The target is uL22c, a protein of the large ribosomal subunit in flowering-plant chloroplasts. The site is a mostly helical surface with adjoining loops, mixing charged and nonpolar side chains.

Target sequence: MKKNENSDREAKVLAQHICMSVFKTRRVLDQIRGRSYDETLMILELMPYWTSYPILRLVYSAAANASHNMGLNKADLVISKAEVNRGAIVKKLRPRARGRGYLIKKTTCHISIFLKEESKS

Starting nanobody: QVQLQESGGGLVQAGGSLRLSCAASERPLSDFNVGWYRQAPGKEREFVATIFTDGNTNYADSVKGRFTISRDNAKNTVYLQMNSLKPEDTAVYYCAALLTPDSGVEGYWGQGTQVTVSS

Modelled complex:
């Protein structure tokens, strides 16, 4: 039996400056952490929340990197880490039809997803 | 906890129709988001369609207008009506069910049913 390998068998993807709530994003990431790639796709695809779609794309990208750059089989991948951190708050002034602008705060975050090969036995 | 059983697969000529069924035991499927996936030999499993607990549906672009997902709560069954079938639709079709309770996500797969579309 082989336990997980060192970090050179991990595929990583980062997404920076994503306009998504840290809280909502963390809730989705908590559901996929530690799960297989196939189960992760099912979870993200069957969730009705828009926040799952950027995360789904990141998982696809990390799996493609693992397959292309490291020769790993996507079917053997697991989500080894899934983290979100607060980014800057972006403030925008929006003009309104009533002649007054409103200040809108947009929360940003940074998302890290790591995939590694699961031990088969 | 939940066992999903697909049925209704088989051999059909191009242009034909099939209806797949996904029946559950033990728990009502009306509580689950239910989806269909398919996997052709040598390809990755791909999303086909979802029916959500509120009745809304979503379809992959490749099947829109040809496939219809529906549910029958009295029979505890979700259906995939497949019309205008093409050889490219040949695959093993899997039912998947997702429950998102406060305490964590529960996901289940069926064992699959073979659909073969001949030209």
């Amino acid at each position: 039996m082989k336990k997980n390998e060192n970090s050179d068998r991990e595929a990583k993807v980062l997404a920076q400056h994503i306009c998504m709530s840290v809280f909502k994003t963390r809730r989705v990431l908590d559901q996929i952490r530690g799960r297989s790639y196939d189960e992760t796709l099912m979870i993200l695809e069957l969730m009705p929340y828009w926040t799952s779609y950027p995360i789904l794309r990141l998982v696809y990208s990390a799996a493609a990197n693992a397959s292309h750059n490291m020769g790993l089989n996507k079917a053997d991948l697991v989500i080894s880490k899934a983290e979100v951190n607060r980014g800057a708050i972006v403030k925008k002034l929006r003009p309104r039809a009533r002649g007054r602008g409103y200040l809108i705060k947009k929360t940003t975050c940074h998302i890290s997803i790591f995939l590694k090969e699961e031990s088969k036995s | 906890q939940v066992q999903l059983q697909e049925s209704g697969g088989g051999l059909v000529q191009a242009g034909g129709s099939l209806r797949l069924s996904c029946a559950a035991s033990e728990r009502p499927l009306s509580d689950f988001n239910v989806g269909w996936y398919r996997q052709a030999p040598g390809k990755e499993r791909e999303f086909v369609a979802t029916i959500f607990t509120d009745g809304n549906t979503n379809y992959a672009d490749s099947v829109k207008g040809r496939f219809t997902i529906s549910r029958d709560n009295a029979k505890n069954t979700v259906y995939l009506q497949m019309n205008s079938l093409k050889p490219e639709d040949t695959a093993v079709y899997y039912c998947a069910a997702l429950l998102t309770p406060d305490s964590g996500v529960e996901g289940y797969w069926g064992q699959g049913t073979q659909v073969t579309v001949s030209s």

Numbering is sequential along each chain and follows no antibody scheme. All structures and outcomes here are predictions, with no experimental measurement behind them. Each mutant is made from, and compared with, the best design so far, called the template.

The first mutation is V to I at position 105 in CDR3, where valine lies against target Q31 and I43 and hydrogen-bonds to Q31 through its backbone. Predicted affinity is lower. The mutant cannot be placed reliably on the target, so contacts offer no explanation.

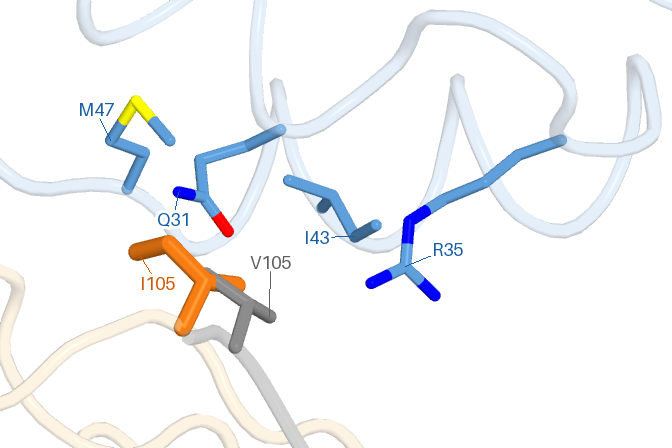
V to I at position 105, with the old side chain gray, the new one orange, and target Q31, R35, I43 and M47 blue. Each close-up shows one of several predicted models, with close polar atoms joined by dashes; some don't hold up in repeat predictions, and the text doesn't count them.

Next come L to D at position 98 and Y to K at position 108, both in CDR3. The leucine rests on target I43 and L46, while the tyrosine grazes M42. Predicted affinity is far lower, and no dependable pose emerges. Burying a carboxylate against nonpolar side chains is probably costly, though either mutation could contribute.

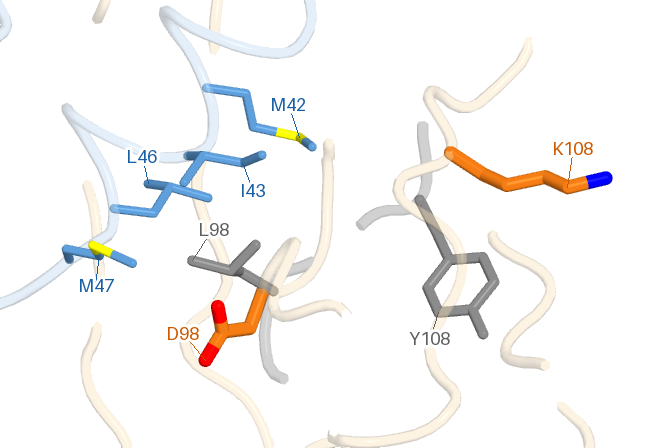
L to D at position 98 and Y to K at position 108, overlaid on the template's pose near target M42, I43 and L46.

L to D at position 98 returns with F to V at position 52, whose CDR2 ring meets target P48. Again predicted affinity is much lower and the pose uncertain. Suspicion falls on the shared aspartate, although it is never tested alone.

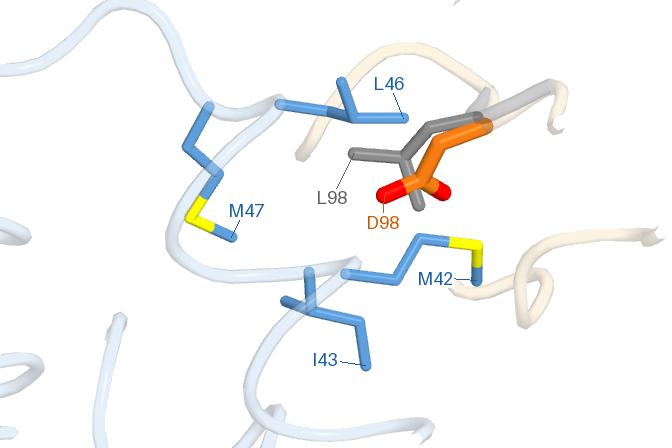
L to D at position 98, overlaid on the template's pose near target I43 and L46.

G to L at position 107 replaces a CDR3 glycine that scarcely reaches target M42. Predicted affinity is higher, and this mutant becomes the template. Leucine lies against target E39 and M42, apparently covering surface that glycine leaves open.

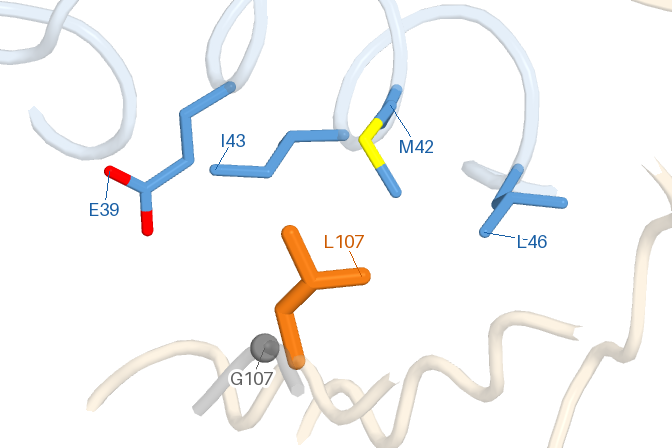
G to L at position 107, beside target E39 and M42.

In CDR3, D to Q at position 102 alters a residue with no lasting contact, and V to D at position 105 alters the partner of target Q31 and I43. The pair lowers predicted affinity. D105 keeps the backbone bond but loses the packing, plausibly because charge suits target I43 poorly. Binder Y37 also loses its hydrogen bond to target E45.

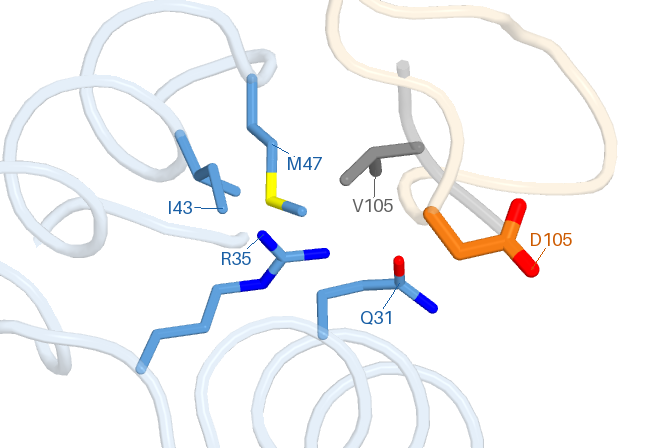
V to D at position 105, beside target Q31 and I43.

A to G at position 96 and G to D at position 104 change CDR3 residues that brush target M42 and L46, and Q31, respectively. Predicted affinity comes out lower. Both contacts stay marginal, but binder Y37 loses its bond to target E45 and V105 leaves target I43, suggesting an indirect effect on loop shape.

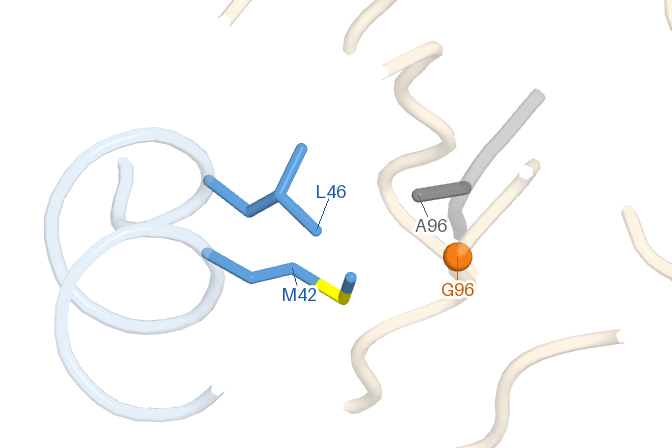
A to G at position 96, near target M42 and L46.

The next mutant combines N to Y at position 33 in CDR1, A to L at position 96 and L to I at position 98. In the template, N33 touches target L46 and bonds to its backbone, A96 makes little contact, and L98 covers target L46 and M47. The result is lower predicted affinity. Y33 now meets target P48, L96 meets M42 and L46, and I98 meets I43 and L46. Perhaps this packing cannot repay the lost hydrogen bond.

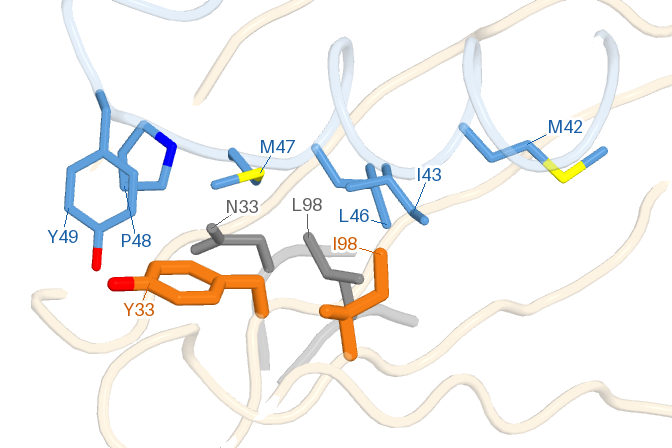
L to I at position 98 and N to Y at position 33, around target I43, L46 and P48.

F to Y at position 52 adds a hydroxyl to the ring on target P48. Predicted affinity is essentially unchanged, and the template stays. Tyrosine makes the same contact, with no new hydrogen bond to the target.

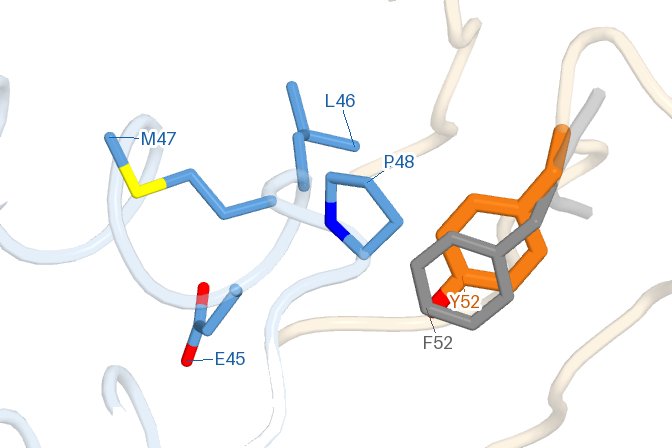
F to Y at position 52, beside target L46, M47 and P48.

V to L at position 34 in CDR1 arrives with T to L at position 100 and D to R at position 102 in CDR3. The valine skims target L46, the threonine skims Y49, and the aspartate has no steady partner. Predicted affinity rises, and all three are carried forward. L100 spreads over target M47, P48 and Y49, and binder R45 gains contact with target M42. Since L34 and R102 add no contacts, L100 is the likeliest contributor, though it is not isolated.

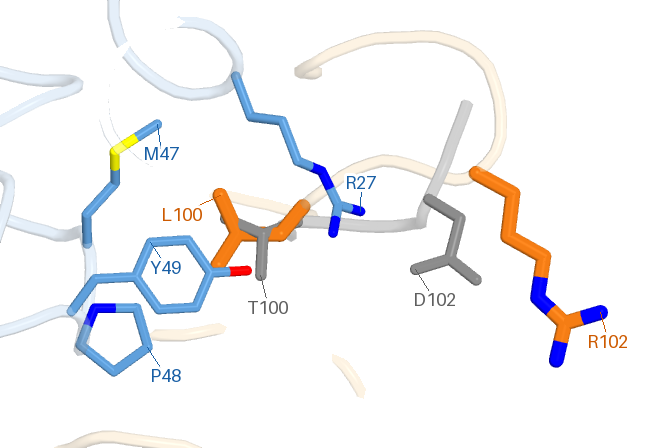
T to L at position 100 and D to R at position 102, with target R27, M47, P48 and Y49.

T to H at position 50 enlarges a CDR2 residue that only just reaches target E45 and L46. This lowers predicted affinity. Histidine presses against both, but binder F47 loses target E45 and binder F52 loses target M47, as though the ring crowds its neighbours.

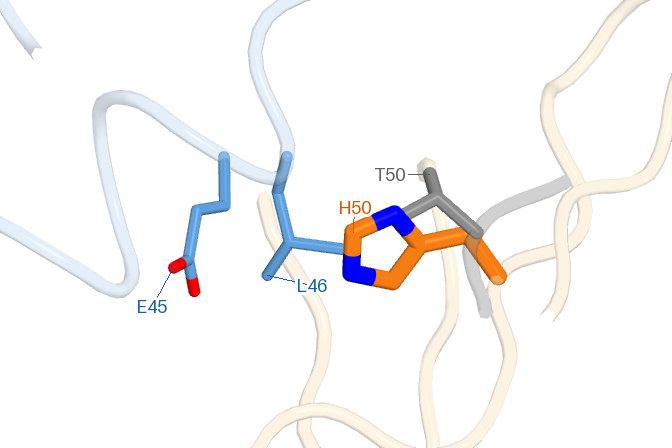
T to H at position 50, beside target E45 and L46.

F to Y at position 52, L to I at position 100 and L to G at position 107 come together. The first two old residues cover the target loop around P48, and the third covers E39 and M42. Predicted affinity is lower. Y52 trades target M47 for L46, I100 loses Y49, and G107 barely reaches M42, while binder Y37 loses its hydrogen bond. Undoing the earlier gain at 107 probably matters.

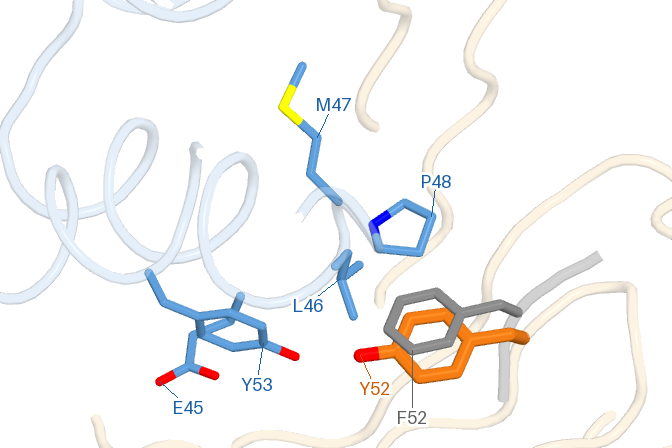
F to Y at position 52, with target L46, M47 and P48.

G to S at position 35 adds a small side chain where CDR1 lightly touches target L46. Predicted affinity drops sharply. Serine contacts L46, but binder F52 and L98 lose target M47 and I43, respectively. There may be no room here without displacing the surrounding interface.

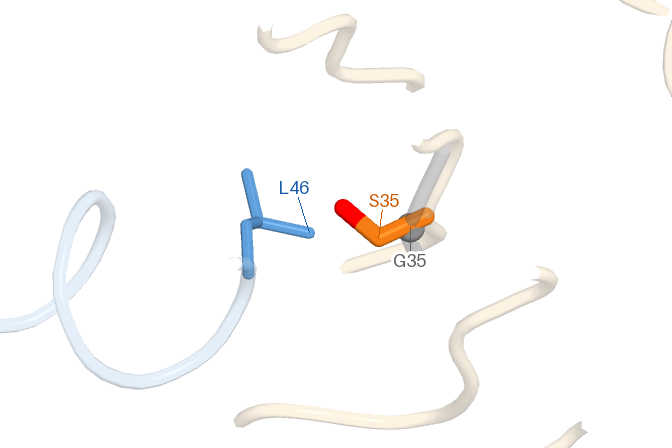
G to S at position 35, next to target L46.

L to I at position 100 and L to P at position 107 replace the leucines on target M47 to Y49 and on E39 and M42. Predicted affinity holds about level, leaving the template in place. Proline preserves both contacts, whereas I100 only grazes target Y49. A new bond from the binder's V105 backbone to target R35 may compensate.

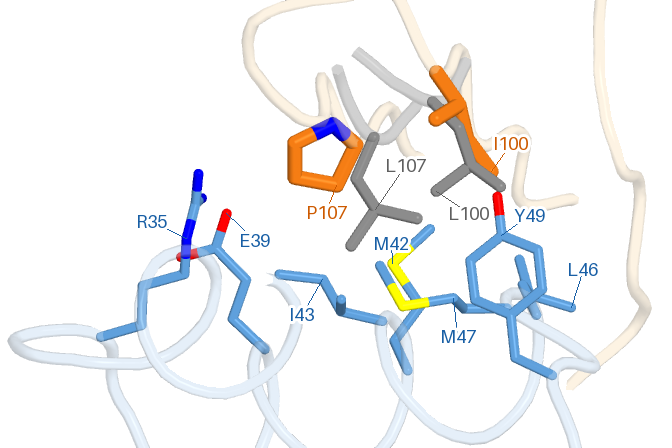
L to P at position 107 and L to I at position 100, with target E39, M42 and Y49.

L to I at position 100 is then paired with V to W at position 105, over target Q31 and I43. There is little change in predicted affinity, and neither is kept. Tryptophan retains the valine's contacts and adds target V28 and M47, possibly offsetting the looser fit of I100.

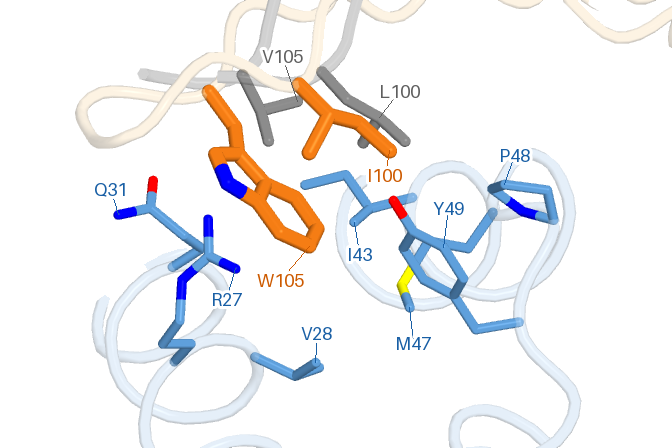
V to W at position 105 and L to I at position 100, with target V28, Q31, I43 and M47.

V to L at position 105 and L to G at position 107 alter the residues on target Q31 and I43, and on E39 and M42. Predicted affinity is far lower. L105 adds target R35 but loses the backbone bond to Q31, and glycine gives up the packing at 107. The two losses may compound.

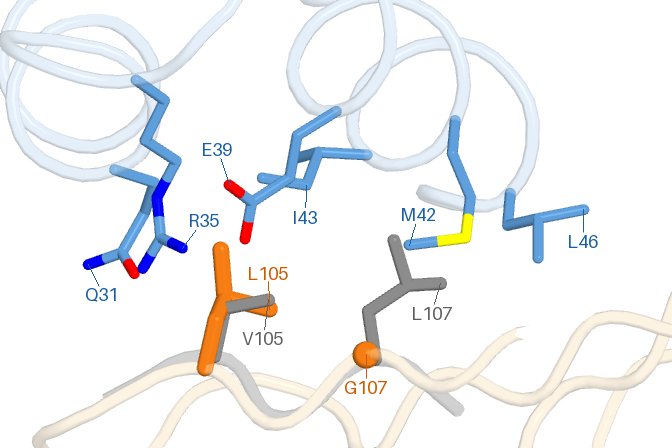
V to L at position 105 and L to G at position 107, with target Q31, R35, E39 and M42.

F to W at position 52 enlarges the ring on target M47 and P48, while P to Y at position 101 changes a CDR3 residue grazing target Q31. Predicted affinity is higher, and both enter the template. W52 keeps the packing and hydrogen-bonds to the target L46 backbone, as binder N33 loses that bond. Y101 has no stable contact, so the indole, offering both surface and an NH donor, is the more plausible cause.

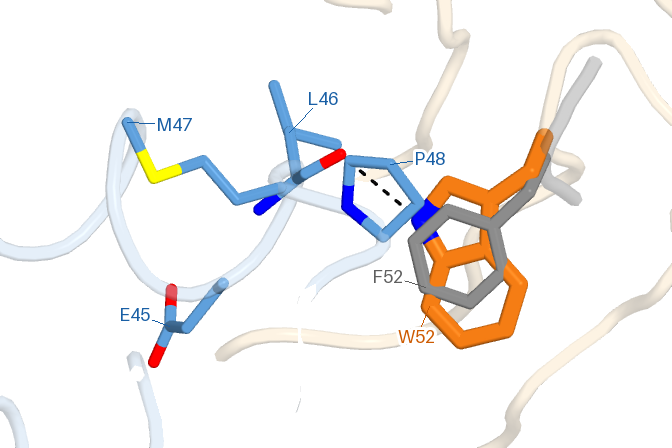
F to W at position 52, beside target L46, M47 and P48.

L to V at position 34, W to F at position 52 and L to P at position 107 follow. The old residues respectively skim target L46, bond to its backbone, and cover E39 and M42. Predicted affinity falls. Proline still packs, but phenylalanine cannot donate the hydrogen bond, and both it and binder L100 lose target M47. Those losses likely outweigh the restored bond from binder N33.

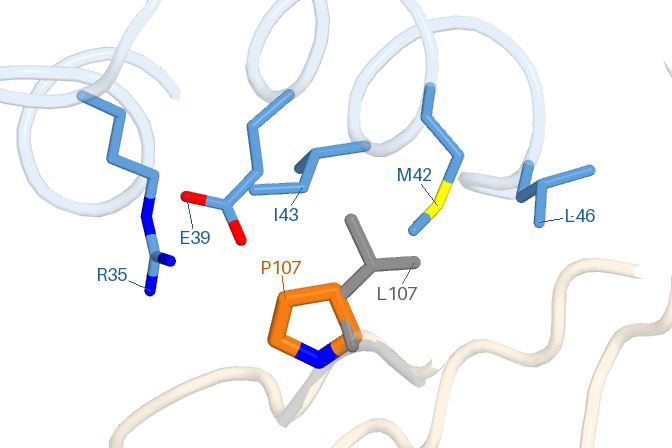
L to P at position 107, beside target E39, M42 and I43.

S to Q at position 103, a CDR3 residue brushing target Q31, accompanies V to L at position 105, on Q31 and I43. Predicted affinity is about the same, so the template stands. Q103 remains peripheral. L105 again loses its bond to target Q31, but the binder's G104 backbone supplies one, perhaps making up for it.

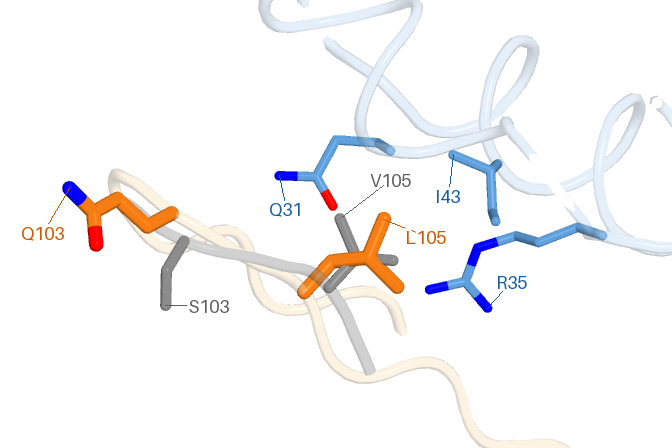
V to L at position 105 and S to Q at position 103, with target Q31, R35 and I43.

W to I at position 52 replaces the indole on target L46 to P48, and G to L at position 104 replaces a glycine near target Q31. Predicted affinity is much lower. I52 keeps only target P48, L104 finds no steady partner, and binder V105 loses its backbone bond. Lost aromatic contact and a distorted CDR3 could both contribute.

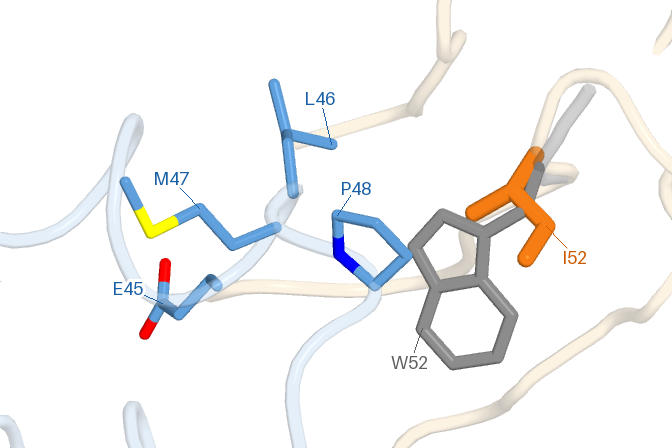
W to I at position 52, beside target L46, M47 and P48.

The best design carries L34, W52, L100, Y101, R102 and L107. Its predicted affinity is far higher than the starting nanobody's, and its interface is modelled with moderate confidence.

Final sequence: QVQLQESGGGLVQAGGSLRLSCAASERPLSDFNLGWYRQAPGKEREFVATIWTDGNTNYADSVKGRFTISRDNAKNTVYLQMNSLKPEDTAVYYCAALLLYRSGVELYWGQGTQVTVSS

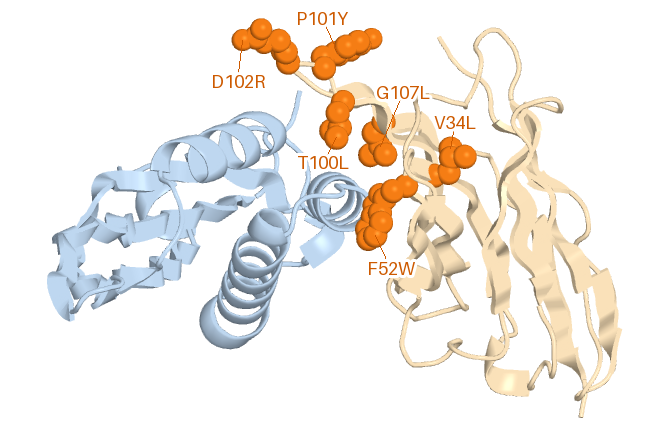
The final complex, with the target pale blue, the binder pale orange, and side chains that differ from the start as orange spheres.

The predictions favor nonpolar coverage of the target from M42 to Y49, secured by hydrogen bonds. On the binder, that means tryptophan at 52 to pack and bond to the target backbone, leucines at 98 and 100, and a packing residue at 107, where leucine helps and proline seems tolerated. Position 105 suits a nonpolar residue that preserves the backbone bond to target Q31, with nothing tried surpassing valine. The framework contributes too: Y37 and F47 meet target E45, R45 and W109 meet target M42, and E44 forms a salt bridge with target K74.

The predictions disfavor added bulk at binder positions 35 and 50, isoleucine at 105 and glycine at 107. From combined mutations, they also argue against aspartate at 98 or 105 and small aliphatic residues at 52. A new contact tends to be favored only when the neighbouring packing survives.